# Reading a helical minibinder's interface with a bacterial anti-anti-sigma factor

The starting design is a 64-residue minibinder that lays its second helix across a mostly helical surface of a bacterial anti-anti-sigma factor.

Target: MRDLTERKRAEEKATLQAREIIEISTPVIQIWDGILMAPLVGTLDSERTQQLMERLLERIVETDSAVALLDVTGVPTIDTRTAQHLAETTTAVRLLGAQAVLTGVRPAIAQTLAHLGVDLGNITTRSTLAAGLRVALNLLNLQMVSGNGSGRKDAQ

Starting binder: SRKIRRVLRKLARHRALKAKIERELEAAPDGDDPEERRRLREMRRILSFLIRILRRILRRLRSS

Modelled complex:
């Protein structure tokens, strides 16, 4: 006959293990020298969104990255709080001296952000991660060769 | 180390900017420009968040 204390310990251990898996499974990935990518996937509550944003900012400081790609391809809908977190994150990234690019922005997501009143005027957005990576590579090229990358950015 | 010095410089810079914003909020009473005050409060909150992150990184660097 098992007592209730053993069950409670097993539940606590399972909770700690789940938290460790979440922390490992929400990565901020260095996809190129100077470029980080942060995937926002599925239904994220406020705590998970905050943790991901904190890890992104930590990684920017640690790697001295020039560009951070915030990918919402895996996010079906965006509510007001998530939109506010995205705007705050882009501001924080800029304060650290980097650029933020929001990727995976489909027309439905863009319409939702506009209806929520989020100011997207200073946030670079692209519909795909690939297009956002192209922007990021152009931004790095501008830092290395200031005249050339500027012309390519205007052509987009 | 060089990494610690870089983090300390960022920390000092953002602390100074936060202090400047706090002085502007005290100098600009309610009713002058409500949208500017809202923007200053938002920036203060973001800077507090960044300062917390920089302190965490610094603590990690010093403990290794």
């Amino acid at each position: 006959m098992r007592d209730l204390t053993e069950r409670k310990r097993a539940e606590e251990k399972a909770t700690l293990q789940a938290r460790e898996i979440i922390e490992i499974s929400t990565p901020v990935i260095q996809i190129w020298d100077g470029i980080l990518m942060a995937p926002l996937v599925g239904t994220l509550d406020s705590e998970r969104t905050q943790q991901l944003m904190e890890r992104l900012l930590e990684r920017i400081v640690e790697t001295d990255s020039a560009v951070a790609l915030l990918d919402v391809t895996g996010v079906p809908t965006i509510d007001t709080r998530t939109a506010q977190h995205l705007a705050e994150t882009t501001t924080a990234v800029r304060l650290l001296g980097a650029q933020a690019v929001l990727t995976g922005v489909r027309p439905a997501i863009a319409q939702t952000l506009a209806h929520l009143g989020v100011d997207l005027g200073n946030i670079t957005t692209r519909s795909t991660l690939a297009a956002g990576l192209r922007v990021a590579l152009n931004l790095l090229n501008l830092q290395m060769v200031s005249g050339n990358g500027s012309g390519r950015k205007d052509a987009q | 180390s060089r990494k610690i010095r870089r983090v300390l410089r960022k920390l000092a810079r953002h602390r100074a900017l936060k202090a400047k914003i706090e002085r502007e909020l005290e100098a600009a009473p309610d009713g002058d420009d409500p949208e500017e005050r809202r923007r200053l409060r938002e920036m203060r909150r973001i800077l507090s968040f960044l300062i917390r992150i920089l302190r965490r990184i610094l603590r990690r660097l010093r403990s290794s």

On binder helix 2, Ile46, Leu50, Ile53 and Ile57 cover a nonpolar patch that includes target Leu57, Val61, Ala92, Leu95 and Leu96. Flanking binder arginines pair with target Glu54, Glu58, Glu62 and Glu88, while helix 1 adds polar contacts.

Every structure and binding effect here comes from computation, with nothing measured. Each variant changes the binder and is compared with the parent, the best design so far.

## Leu50→Phe and Leu54→Phe

Leu50 nestles among target Leu57, Ala92, Leu95 and Leu96, while Leu54 grazes target Val61. The variant is predicted to bind far worse. No reliable pose emerges, possibly because the rings are too bulky to let the helices meet.

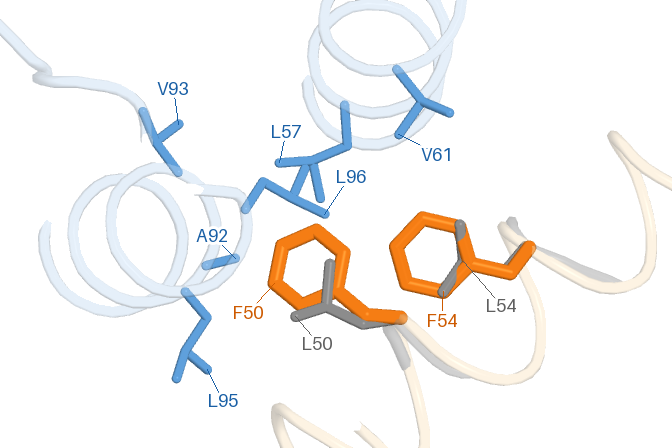
Leu50→Phe and Leu54→Phe overlaid on the parent's pose, with old side chains gray, new ones orange, and target residues including Leu57, Val61 and Leu96 blue. Each close-up shows one of several predicted models, with close polar atoms joined by dashes; a bond that most other predictions lack is treated as absent in the text.

## Leu17→Met and Phe49→Thr

Leu17 only brushes target Leu95, and Phe49 lies against target Gln50, Glu54 and Leu57. Predicted binding is improved, making this the parent. Met17 packs against target Leu95, and Thr49 keeps contact with target Glu54. Methionine's reach may help, as may a small polar residue beside polar neighbours, but the effects are not separated.

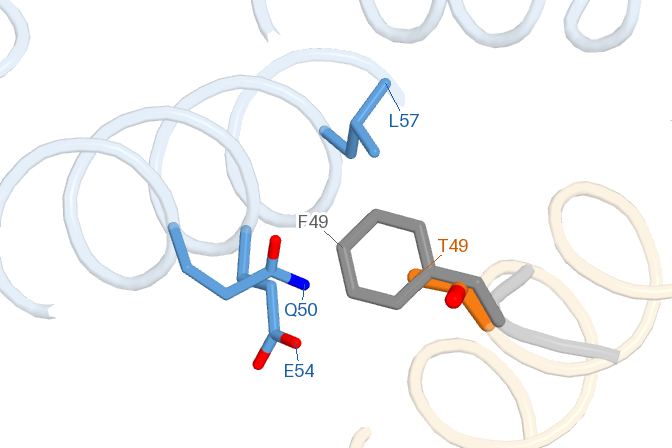
Phe49→Thr beside target Gln50, Glu54 and Leu57.

## Met17→Ala and Ile57→Leu

Met17 rests on target Leu95, and Ile57 on target Glu58 and Val61. This pair is predicted to bind worse. Ala17 makes no lasting contact, and Leu57 shifts to target Val61 and Glu62. Either the shortening or the altered branching could loosen the fit.

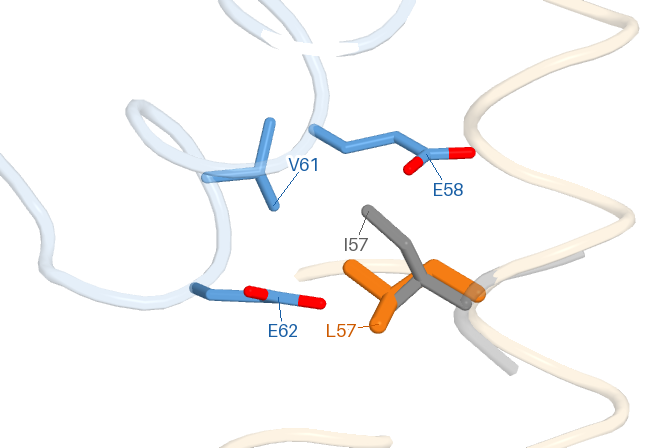
Ile57→Leu with target Glu58, Val61 and Glu62.

## Glu36→Arg and Ile46→Thr

Glu36 has no regular target partner, whereas Ile46 touches target Glu88, Thr91 and Ala92. Predicted binding is reduced. Arg36 finds no partner either, and Thr46 loses target Glu88 while keeping its other contacts. Lost packing or the charge reversal could contribute, but the contacts don't settle it.

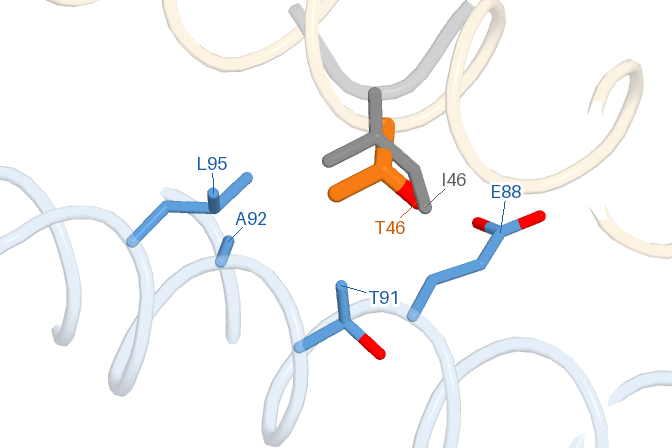
Ile46→Thr near target Glu88, Thr91 and Ala92.

## Met17→Trp and Arg52→His

Met17 contacts target Leu95, and Arg52 forms a salt bridge with target Glu54. With both replaced, the design is predicted to bind worse. Neither new residue engages the target consistently. Tryptophan may fit poorly, and histidine, short and mostly neutral, is probably a weak substitute for arginine.

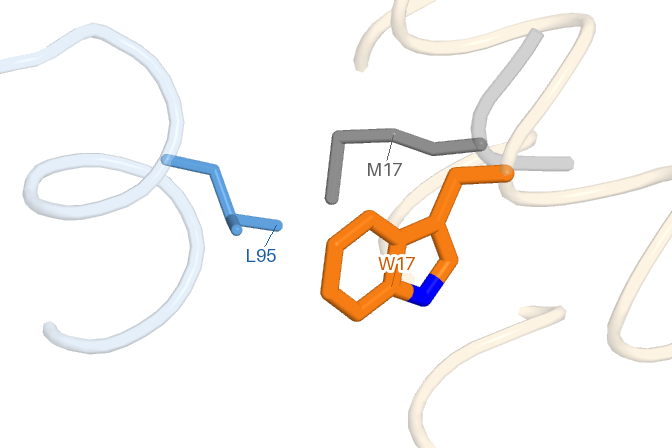
Met17→Trp beside target Leu95.

## Leu54→Asn

In this parent, Leu54 sits against target Val61. The change reduces predicted binding. Asn54 merely skims target Val61 and Leu96, suggesting that this position needs nonpolar surface that an amide cannot supply.

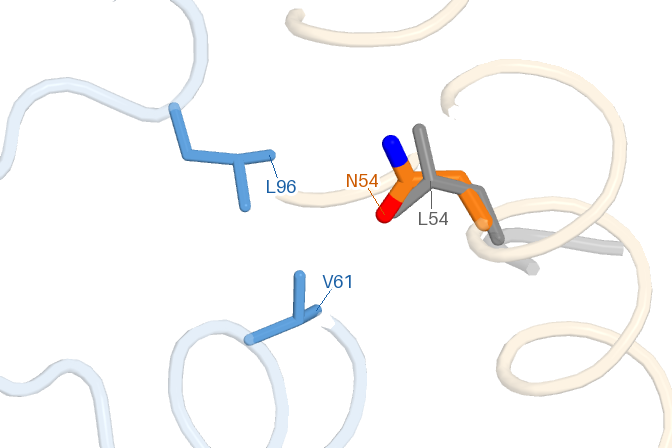
Leu54→Asn with target Val61 and Leu96.

## Arg6→Trp and Val7→Ala

Arg6 and Val7 make glancing contact with target Asp64 and Val61, respectively. Predicted binding is greatly reduced. Trp6 reaches target Val61 and Leu96, but binder Leu50 loses target Leu57, binder Leu54 loses target Val61, and binder Lys10 loses its hydrogen bond to the target backbone. The ring may gain its contacts by displacing existing ones, though Ala7 could also matter.

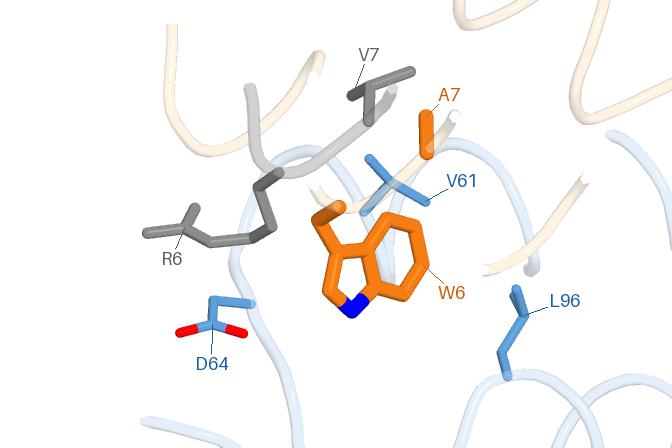
Arg6→Trp and Val7→Ala near target Val61, Asp64 and Leu96.

## Leu50→Met and Arg56→Asn

Leu50 occupies the target's leucine-rich patch, while Arg56 bridges target Glu54 and Glu58. The result is predicted to bind much worse, and it cannot be placed with confidence. A more flexible core residue, the lost positive charge, or both might be responsible.

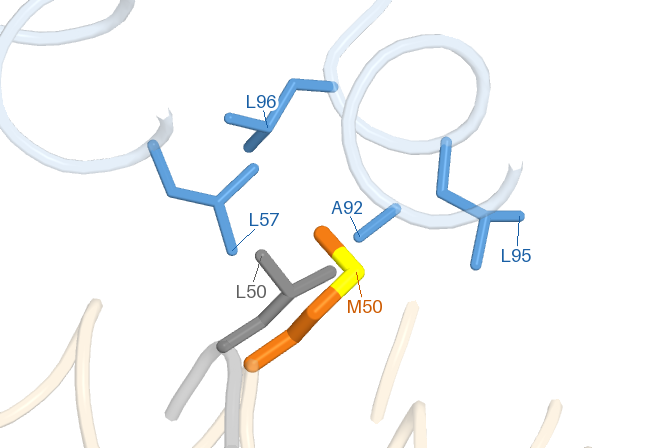
Leu50→Met among target Leu57, Ala92, Leu95 and Leu96.

## Glu42→Ala and Arg60→Ile

Glu42 lies near the like-charged target Glu88, and Arg60 pairs with target Glu58 and Glu62. Predicted binding is sharply reduced, leaving no dependable pose to inspect. Losing the salt bridges plausibly outweighs any relief from repulsion, although neither change is tested alone.

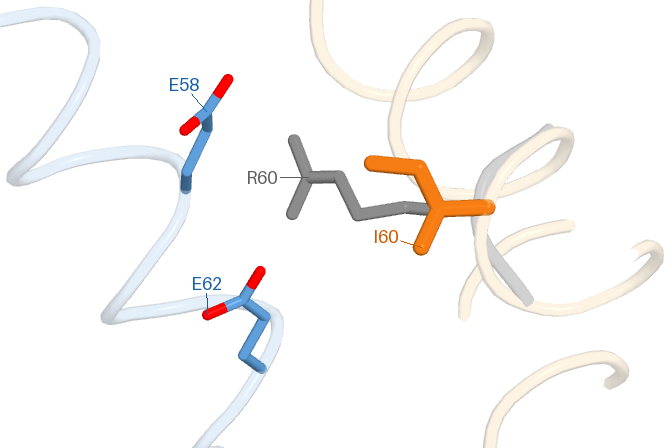
Arg60→Ile overlaid on the parent's pose beside target Glu58 and Glu62.

## Lys10→Phe

Lys10 donates a hydrogen bond to the backbone of target Leu96. The phenylalanine variant is predicted to bind worse. Its ring packs against that leucine but cannot make the bond, and the packing apparently fails to compensate for losing the charged amine.

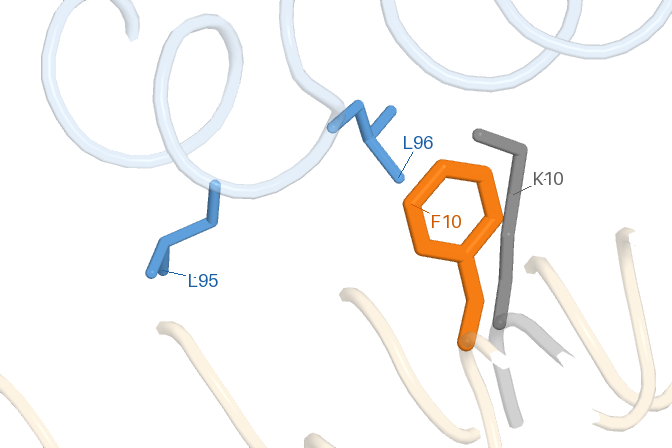
Lys10→Phe with target Leu95 and Leu96.

## Ile53→Arg and Arg56→Glu

Ile53 lies across target Glu54, Leu57 and Glu58, and Arg56 pairs with those same glutamates. This variant is predicted to bind far worse, and its placement is uncertain. Likely costs are burying a charge at position 53 and pointing an acid toward acids at 56.

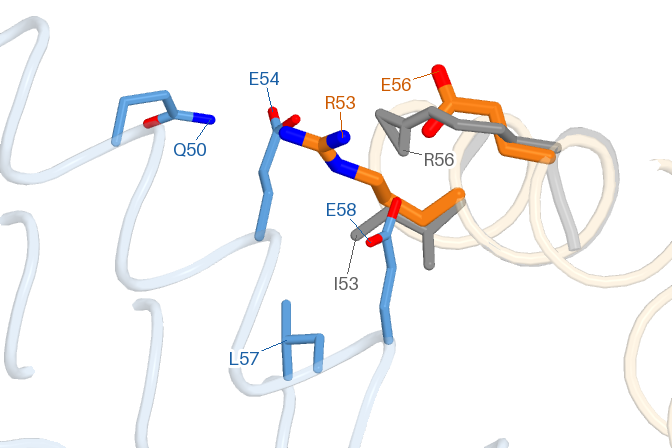
Ile53→Arg and Arg56→Glu overlaid on the parent's pose near target Glu54, Leu57 and Glu58.

## Glu42→Ser and Ile53→Val

Glu42 faces target Glu88, while Ile53 covers target Glu54, Leu57 and Glu58. Together the changes improve predicted binding, and both are carried forward.

Ser42 hydrogen-bonds to target Glu88, and Val53 keeps isoleucine's partners. Binder Thr49 gains a hydrogen bond to target Gln50 and packing against target Met53, although binder Lys10, Met17 and Met43 lose contacts. Trading repulsion for a hydrogen bond may help, and the smaller valine may let the helix resettle.

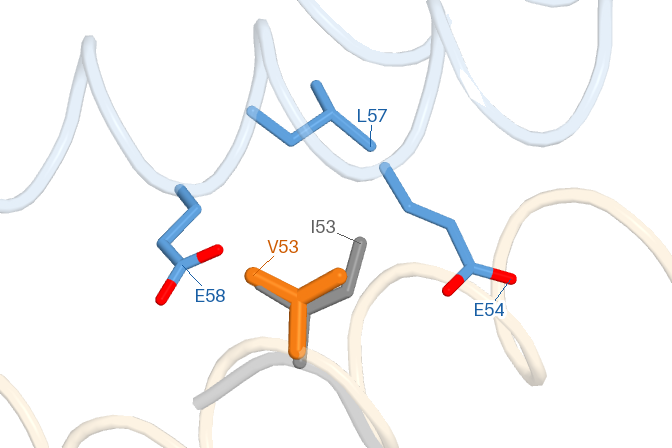
Ile53→Val against target Glu54, Leu57 and Glu58.

## Ile46→Thr alone

Ile46 still touches target Glu88, Thr91 and Ala92. Predicted binding is essentially unchanged, so the parent stays. Thr46 loses target Glu88 and binder Leu50 loses some packing, but binder Met17 and Met43 regain theirs, perhaps balancing things. The earlier loss with threonine may therefore reflect Arg36 or the different parent.

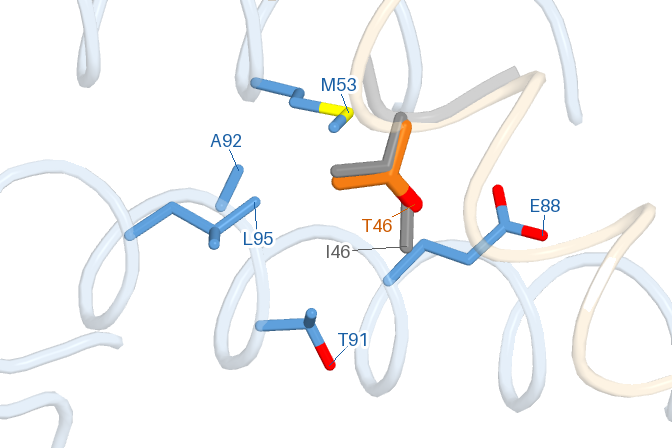
Ile46→Thr near target Met53, Glu88, Thr91 and Ala92.

## His14→Phe

His14 leans on target Leu95 and hydrogen-bonds to its backbone. The variant is predicted to bind better and becomes the parent. Phe14 covers target Leu95 and Leu96, while binder Arg13 takes over the backbone bond. The gain probably comes from extending nonpolar packing while keeping that backbone satisfied.

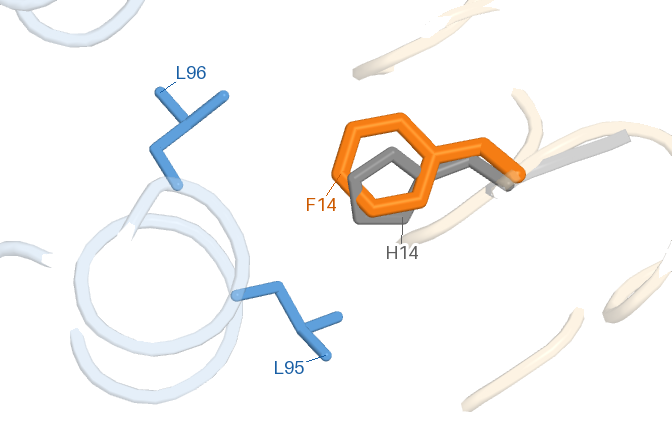
His14→Phe beside target Leu95 and Leu96.

## Phe14→Glu and Arg52→Lys

Phe14 covers target Leu95 and Leu96, and Arg52 pairs with target Glu54. Here predicted binding is reduced. Glu14 hardly reaches target Leu95, whereas Lys52 preserves the salt bridge. The missing ring seems the likelier cause, although binder Thr49 also loses its contact with target Glu54.

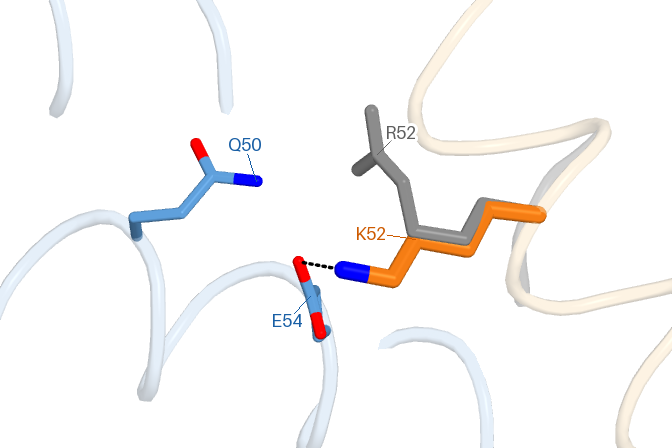
Arg52→Lys with target Gln50 and Glu54.

## Arg45→His

Arg45 makes a salt bridge to target Glu88. Predicted binding stays about the same, and the parent is kept. His45 instead hydrogen-bonds to target Gln50, which may offset the lost charge pair.

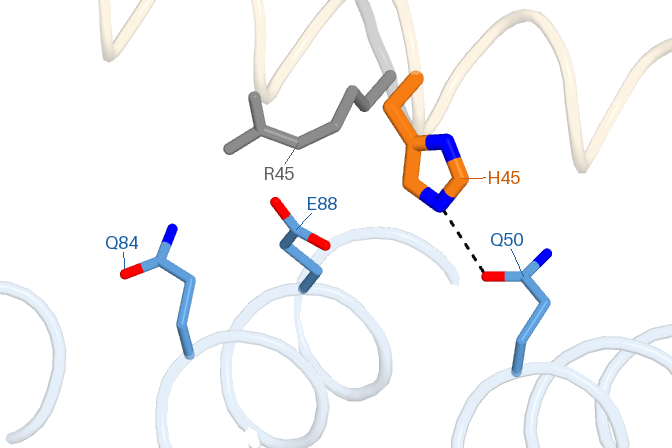
Arg45→His near target Gln50, Gln84 and Glu88.

## The resulting design and what the target wants

The best design carries Leu17→Met, Phe49→Thr, Glu42→Ser, Ile53→Val and His14→Phe. It has a confidently modelled interface and is predicted to bind far better than the start.

Final binder: SRKIRRVLRKLARFRAMKAKIERELEAAPDGDDPEERRRLRSMRRILSTLIRVLRRILRRLRSS

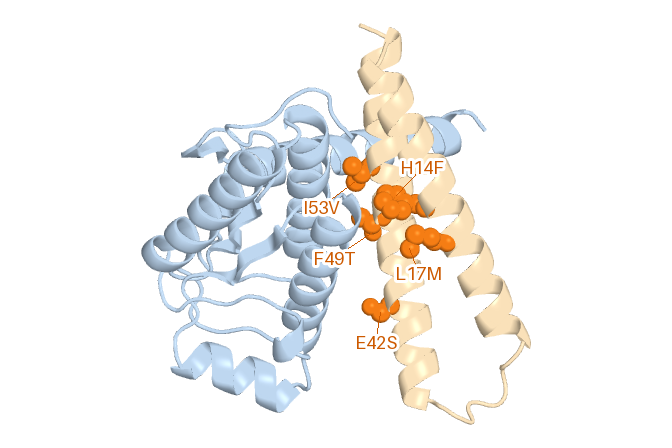
The final complex, with the target pale blue, the binder pale orange, and side chains that differ from the start as orange spheres.

The predictions favor modestly sized aliphatic side chains at binder positions 50, 53, 54 and 57, covering the patch around target Leu57 and Val61, plus phenylalanine at 14 over target Leu95 and Leu96. Around this core they favor positive residues at binder 52, 56 and 60, facing target Glu54, Glu58 and Glu62, and small hydroxyl residues at binder 42 and 49, facing target Glu88 and Gln50. Most of these preferences are inferred from paired changes. Binder position 45 tolerates histidine, and 46 can tolerate threonine.

The predictions argue against bulky rings at binder positions 6, 10, 50 and 54, polar or charged residues at 53 and 54, and stripping positive charge from the face that meets the target's glutamate row.